# A nanobody against a BON domain-containing protein

The starting design is a 124-residue nanobody that lays its CDR2 along a strand of the target, a BON domain-containing protein from unclassified Armatimonadota, and rests its CDR3 against a neighbouring helix. Every structure here is computed and every outcome is inferred from those structures, with nothing measured.

Target: MSIADASMTRDVLRDLGRRPVDISNLDVHVQHGVVYLRGRIDKLRGYYEDMDLEEELNIILKCLHQKTGITDVVCEVDLQGPSIRERMSPRRRRYY

Starting binder: DVQLVESGGGLVQAGGSLRLSCAASGFTFSDYNMYWGRQAPGKGREWVSGISPEPRIRAYASSVKGRFTISRDNAKNTLYLQMNNLKPEDTALYYCARDDTGNFVTKGSNADHWGQGTQVTVSS

A model of the two together, with the target as the first chain:
């Protein structure tokens, strides 16, 4: 990884850290202007429980593509964790 | 009038490779996000991989990461899926789909149009 790639990776991580998601299990690196996202994103505990991780990931992808110095984005992020709809069928507990 | 026609499926041994194609017609292919999905016998449809119109954003389900590569050729109105290191659990009907949500990653079959599919069978 070049010095420029490492610097851009840190910039991407900084930008992602401002998003309302838990990125502690997200692997990010930049190589020759291409951002690679691997691992998973998670909901922030107790903050945005109704947040749609799919929607947030798509916002992230669009924002990263628009970032100066980024030409391409490759996303291998796993959203296989149950959605609120999947966990709630049938819902036995109301949490609001 | 929208048509999506998949090809390139077949029987392959585990560890093998296949390249799927999807020929698109009846719409401006280069304007749409496209994706590949698959459906194993007796199971629901699973999103596999998606790609933006000017193929700068590519996304993959975790089950296929590192093994599958999506691509498109807008001049030929064709979507591709290169599948390497195939496993028996990859056995499914593979279909291409036109996205109706503006998203690159989705858990559901939210496409407004999809093809009839091409069968991929991976023997152990």
């Amino acid at each position: 990884m070049s010095i420029a790639d490492a610097s851009m990776t840190r910039d991407v991580l900084r930008d992602l850290g401002r998003r309302p998601v838990d990125i502690s299990n997200l692997d990010v690196h930049v190589q020759h202007g291409v951002v690679y996202l691997r691992g998973r994103i998670d909901k922030l505990r107790g903050y945005y429980e109704d947040m749609d991780l799919e929607e947030e990931l798509n916002i992230i992808l669009k924002c990263l593509h628009q970032k100066t110095g980024i030409t391409d984005v490759v996303c291998e992020v796993d959203l296989q964790g149950p959605s609120i709809r999947e966990r709630m069928s049938p819902r036995r507990r109301r949490y609001y | 009038d929208v048509q999506l026609v998949e090809s390139g499926g077949g029987l392959v041994q585990a560890g093998g490779s296949l390249r799927l194609s999807c020929a698109a017609s009846g719409f401006t292919f280069s304007d749409y996000n496209m994706y590949w999905g698959r459906q194993a016998p007796g199971k629901g449809r699973e999103w596999v991989s998606g790609i933006s119109p000017e193929p700068r954003i590519r996304a993959y389900a975790s089950s296929v990461k590192g093994r599958f590569t999506i691509s498109r050729d807008n001049a030929k109105n064709t979507l591709y899926l290169q599948m390497n290191n195939l496993k028996p659990e990859d056995t499914a009907l593979y279909y291409c789909a036109r996205d109706d949500t503006g998203n690159f990653v989705t858990k559901g079959s939210n496409a407004d149009h999809w093809g009839q599919g091409t069968q991929v069978t991976v023997s152990s």

Numbering is sequential along each chain and follows no antibody scheme. Binder Arg56, Arg58 and Tyr60 pair backbone to backbone with target Val73 and Cys75, while binder residues 103 to 107 meet the target helix from Glu54 to Lys62 and the loop around Leu79. Each step modifies the best design so far, called the incumbent.

1. Binder Glu54, in CDR2, has no steady contact with the target. Is a colleague right to expect poorer binding with aspartate in place of Glu54? Yes, predicted binding is far poorer, and no reliable pose emerges. The contacts do not explain why shortening this side chain costs so much.

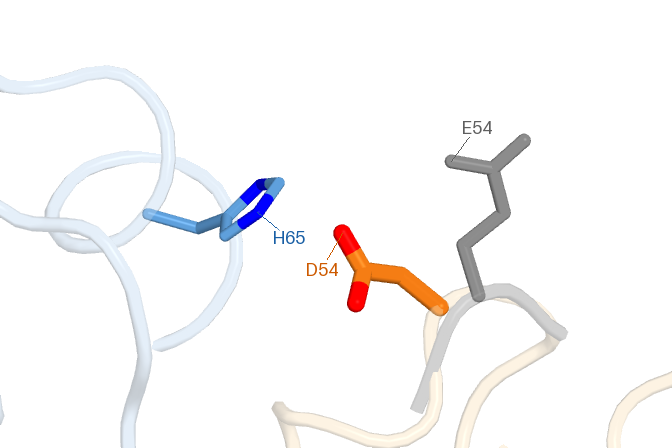
Aspartate in place of binder Glu54, overlaid on the earlier pose near target His65, with the old side chain gray, the new one orange and the target blue. Only one of the repeated predictions is pictured each time, with dashes for its possible hydrogen bonds; the description keeps to bonds found in a majority of the models.

2. In CDR2, Arg56 leans on target His65 and pairs with the backbone of Val73, while binder Ile57 nestles against target Leu61, His65 and Val73. Would isoleucine in place of Arg56, with phenylalanine in place of Ile57, be a gain or a loss? A large predicted loss. The binder cannot be placed with confidence. Losing the arginine or crowding a ring against the helix could each be responsible.

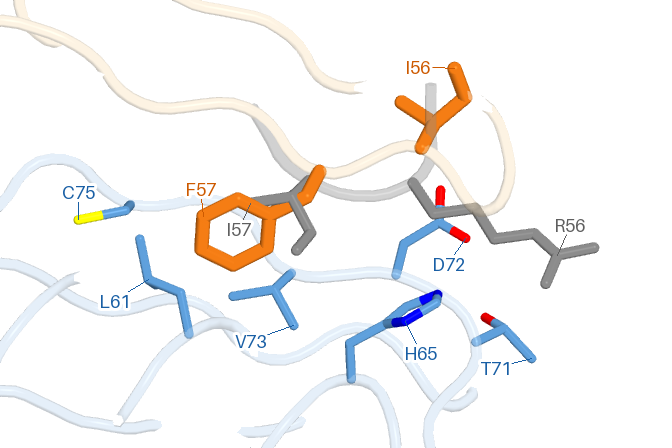
Isoleucine and phenylalanine at binder positions 56 and 57, overlaid on the earlier pose near target Leu61, His65 and Val73.

3. Binder Arg58, in CDR2, forms a salt bridge with target Asp72 alongside its backbone pairing. How would lysine in place of Arg58 change engagement with the target? It is predicted to weaken engagement. The pairing survives but the salt bridge goes, suggesting that positive charge is not enough without arginine's reach and broad hydrogen-bonding tip.

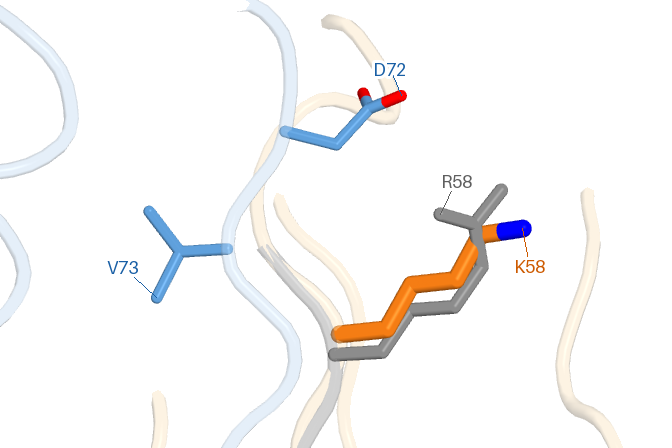
Lysine in place of binder Arg58, with target Asp72 and Val73.

4. In CDR3, Val105 touches target Leu57 and hydrogen-bonds through its backbone to Asn58. How does histidine in place of Val105 compare with the incumbent? It is computed to roughly match it, and valine stays. Histidine lies against target Asn58 in a shifted pose. Binder Phe104 loses its contacts with target Asn58 and Lys62, but binder Thr106 picks up the former and Asn103 moves to the latter, so the exchanges may cancel.

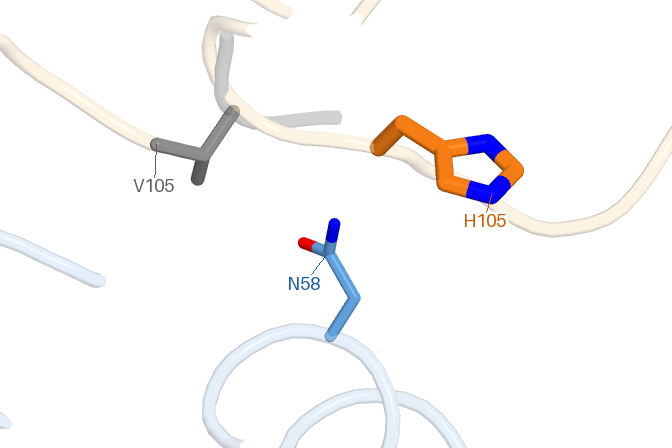
Histidine in place of binder Val105 beside target Asn58, with the old binder overlaid on the new pose.

5. Binder Arg56 contacts target His65 and Val73, while Lys107 in CDR3 touches target Leu79 and hydrogen-bonds to target Glu54 and Gly81. What does glutamate in place of Arg56, with isoleucine in place of Lys107, do to the interaction? It greatly loosens the modelled interaction, leaving no dependable pose. A negative charge near target Asp72 may be unwelcome, though neither change is tested alone.

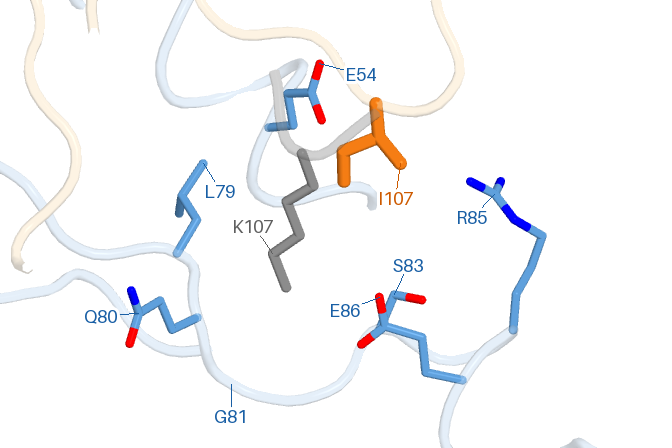
Isoleucine in place of binder Lys107, overlaid on the earlier pose near target Glu54, Leu79 and Gly81.

6. Pro55, in CDR2, only grazes target Asp72. Does alanine in place of Pro55 make this a better binder? Yes, the prediction improves, and this variant becomes the incumbent. Alanine makes no lasting contact, and binder Ser62 stops resting against target Asp78, so the contacts do not explain the gain. Removing proline's ring may let the loop settle more comfortably.

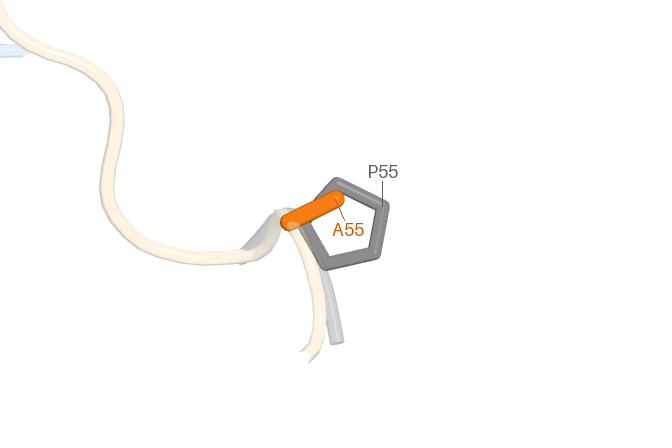
Alanine in place of binder Pro55, with no target residue close enough to draw.

7. Binder Arg58 still bridges to target Asp72, and the backbone of binder Val105 bonds to target Asn58. Is a colleague right that lysine in place of Arg58, with isoleucine in place of Val105, would bind more poorly? Yes, predicted binding falls sharply. The pose moves and the salt bridge disappears, although isoleucine reaches target Leu57 and Leu61. The added hydrophobic contact apparently cannot rescue the pair.

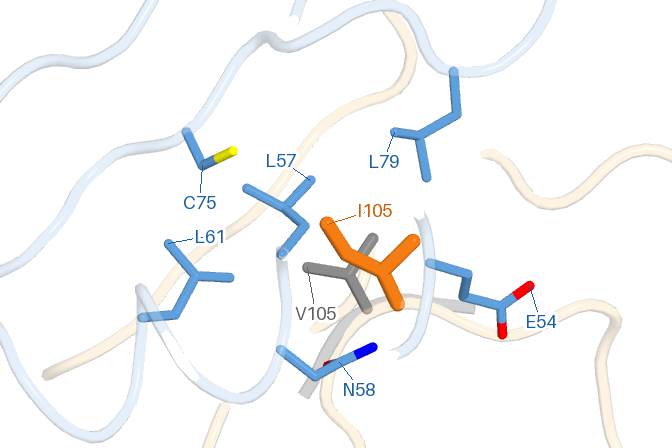
Isoleucine in place of binder Val105, with target Leu57, Asn58 and Leu61.

8. Binder Arg56 lies against target His65 and pairs with Val73. Would leucine in place of Arg56 be a gain or a loss? A large computed loss, with no convincing pose. This single change suggests that a branched hydrocarbon is a poor substitute for a long, charged side chain beside target His65 and Asp72.

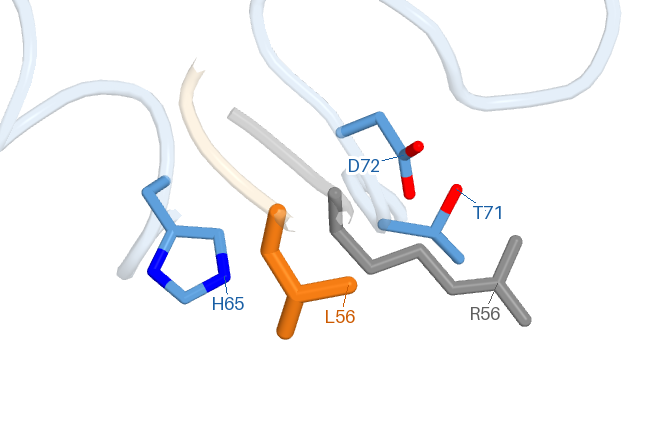
Leucine in place of binder Arg56, with target His65, Thr71 and Asp72.

9. With Ala55 now in the binder, how would lysine in place of Arg58, the partner of target Asp72, change engagement on its own? It is predicted to weaken engagement greatly, and the pose becomes uncertain. Lysine alone could therefore account for step 7, probably through loss of the salt bridge.

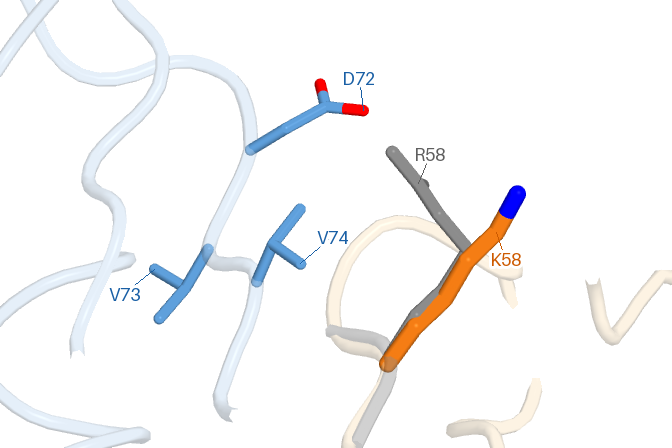
Lysine in place of binder Arg58, overlaid on the earlier pose near target Asp72, Val73 and Val74.

10. In CDR3, Val105 bonds through its backbone to target Asn58, and binder Asn110 just brushes target Glu54. How does tyrosine in place of Val105, with aspartate in place of Asn110, compare with the incumbent? It is expected to perform about equally, and neither change is kept. Tyrosine retains the backbone bond, touches target Glu54, Leu57 and Leu79, and hydrogen-bonds to the backbone of Val77. Aspartate has no steady partner, and its charge near target Glu54 might offset those additions.

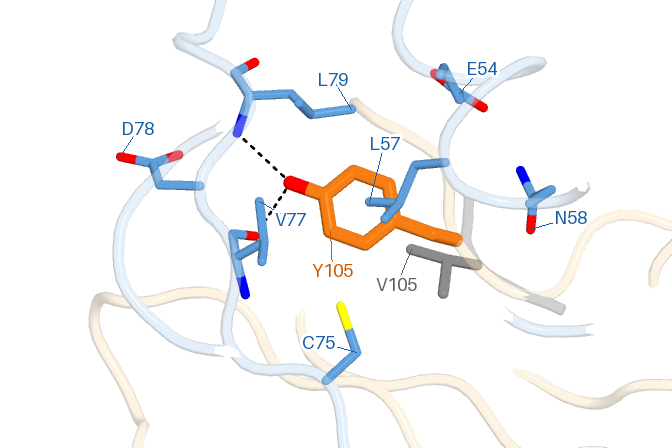
Tyrosine in place of binder Val105, with target Glu54, Leu57, Asn58, Val77 and Leu79.

11. Ala59 in CDR2 scarcely reaches target Cys75, while Phe104 in CDR3 rests on target Lys62 and bonds through its backbone to Asn58. What does leucine in place of Ala59, with lysine in place of Phe104, do to the interaction? It severely loosens the predicted interaction, and no trustworthy pose remains. Leucine may crowd the paired strands, or lysine may repel target Lys62; this step cannot separate the two.

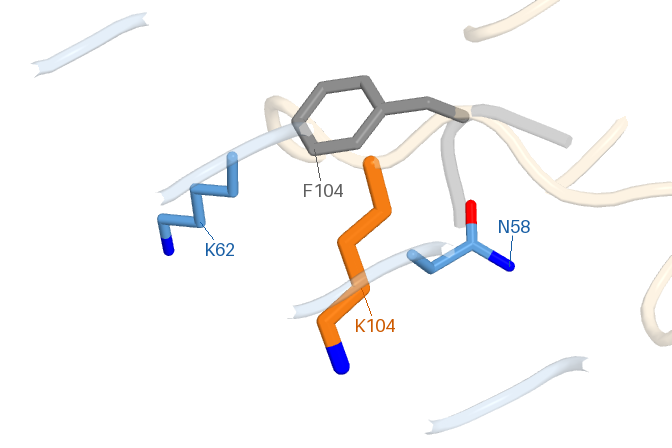
Lysine in place of binder Phe104, overlaid on the earlier pose near target Asn58 and Lys62.

12. Binder Glu54 still lacks a steady partner, while binder Lys107 touches target Leu79 and bonds to the backbone of Gly81. Does aspartate in place of Glu54, with tyrosine in place of Lys107, make a better binder? Yes, by prediction, and both changes are carried forward. Aspartate hydrogen-bonds to target His65, while tyrosine lies on target Leu79 and bonds through its backbone to target Glu54. Binder Ser62 again rests on target Asp78. Given step 1, aspartate may need the right surroundings, perhaps the freer loop that Ala55 allows.

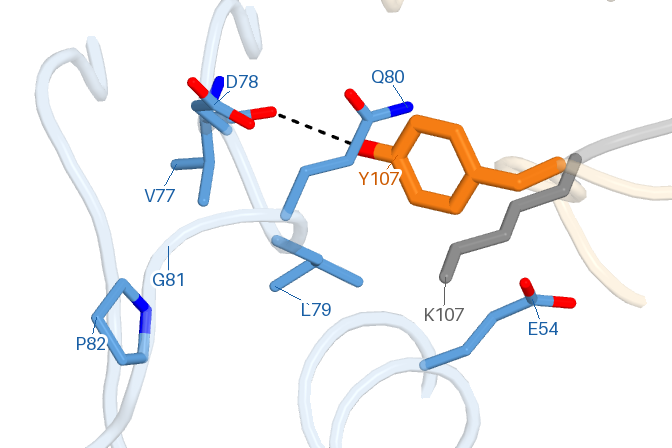
Tyrosine in place of binder Lys107, with target Glu54, Val77, Leu79 and Gly81.

13. Binder Tyr107 now contacts target Glu54 and Leu79. Is a colleague right to expect poorer binding with lysine back in place of Tyr107? No, predicted binding is comparable, and the incumbent keeps its tyrosine. The pose shifts, but lysine holds both contacts and binder Ser62 gains a hydrogen bond to target Asp78. This points to binder Asp54 as the main source of the previous gain. The variant also differs from that of step 1 only by Ala55, supporting the idea that aspartate depends on its neighbour.

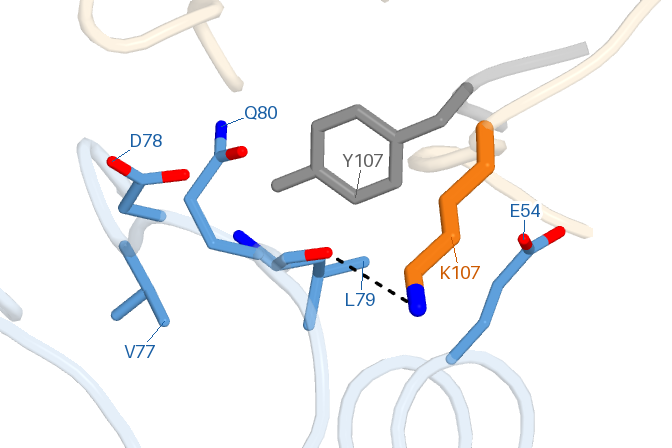
Lysine in place of binder Tyr107, with target Glu54, Asp78 and Leu79.

14. In the incumbent, Arg56 lies against target His65 and Asp72 and pairs with Val73. Would asparagine in place of Arg56 be a gain or a loss? A predicted loss. Asparagine keeps those contacts, yet the bond from binder Asp54 to target His65 vanishes. Arginine may help hold that aspartate in position, which a short, neutral side chain would do less well.

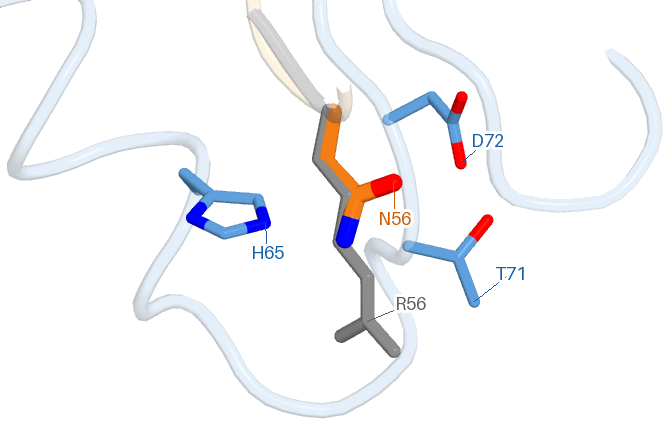
Asparagine in place of binder Arg56 near target His65, Thr71 and Asp72, with the old binder overlaid on the new pose.

15. Binder Asp54 bonds to target His65, and binder Ala59 lightly touches target Cys75. How would glycine in place of Asp54, with serine in place of Ala59, change engagement? It greatly weakens the modelled engagement. The binder shifts, glycine offers His65 no bond, and serine still only skims Cys75. The missing bond and a floppier loop are plausible causes, though serine may contribute.

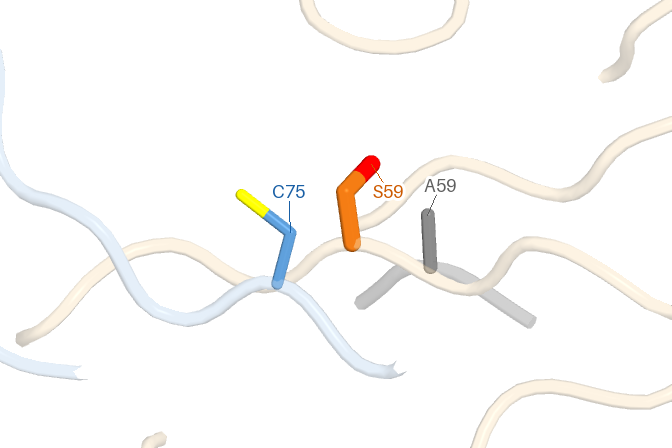
Serine in place of binder Ala59, with target Cys75.

16. Binder Arg56 contacts target His65, Asp72 and Val73, while binder Val105 meets target Leu57 and Asn58. How does methionine in place of Arg56, with alanine in place of Val105, compare with the incumbent? It is predicted to fall far short. In an altered pose, methionine keeps His65 and Val73 but trades Asp72 for target Ile70 and Thr71. Alanine loses Leu57, which binder Tyr107 now touches. Both the lost charge and the smaller hydrophobic side chain could matter.

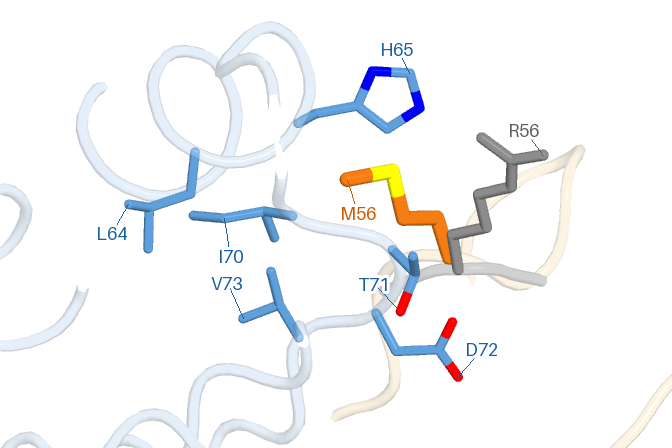
Methionine in place of binder Arg56 near target His65, Ile70, Thr71 and Asp72, with the old binder overlaid on the new pose.

17. Pro53, in CDR2, makes no sustained contact with the target. What does alanine in place of Pro53 do to the interaction? It tightens the predicted interaction, and the change is kept. Alanine has no steady partner either, but Asn103 in CDR3 gains a hydrogen bond to target Lys62. The benefit seems indirect, perhaps from a less constrained CDR2 letting both loops seat better.

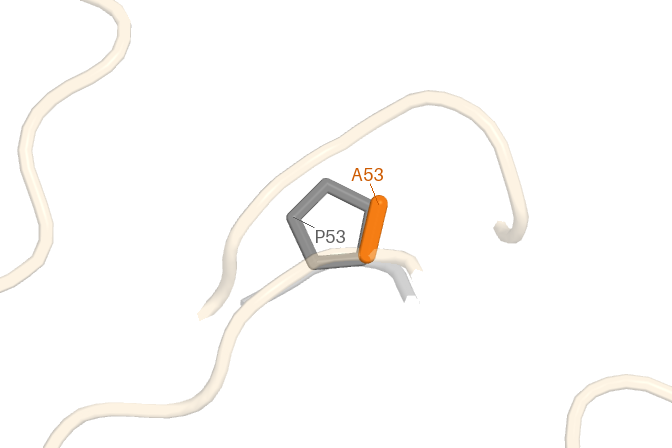
Alanine in place of binder Pro53, with no target residue close enough to draw.

The best design overall comes from step 17. It carries Ala53, Asp54, Ala55 and Tyr107, and its predicted binding ranks far above that of the start, with a confidently modelled interface.

Final binder: DVQLVESGGGLVQAGGSLRLSCAASGFTFSDYNMYWGRQAPGKGREWVSGISADARIRAYASSVKGRFTISRDNAKNTLYLQMNNLKPEDTALYYCARDDTGNFVTYGSNADHWGQGTQVTVSS

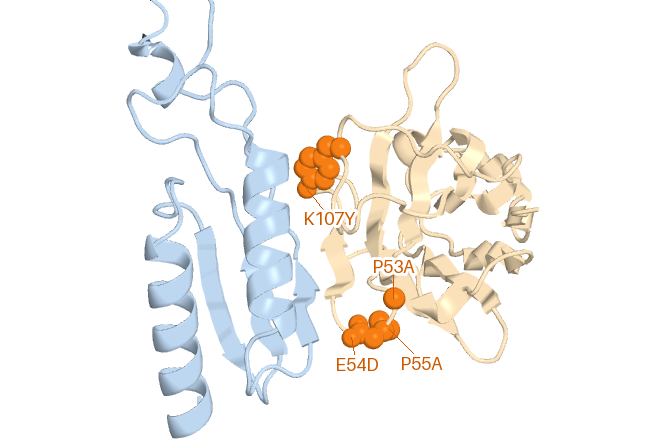
The whole final complex, with the target pale blue, the binder pale orange and the side chains that differ from the start as orange spheres.

The predictions favor a binder whose residues 56, 58 and 60 pair with the target backbone at Val73 and Cys75. Along that stretch, arginine at 58 supplies the salt bridge to target Asp72, and isoleucine at 57 covers target Leu61 and Val73. Arginine at 56 hydrogen-bonds in the final model to target His65 and the backbones of Ile70 and Thr71. Just before it, the predictions prefer alanine to proline at binder positions 53 and 55, and aspartate at 54 once Pro55 is gone.

In CDR3, the favored design sets Asn103 and an aromatic Phe104 against the target helix, with backbone bonds from binder residues 104 and 105 to target Asn58. There is more latitude nearby: valine and histidine fare similarly at binder position 105, as do tyrosine and lysine at 107, where either can lie on target Leu79.

The predictions argue most clearly against replacing either arginine, even with lysine at 58. Phenylalanine at binder position 57, leucine or serine at 59, glycine at 54 and lysine at 104 also call for caution, though each is seen only alongside another change.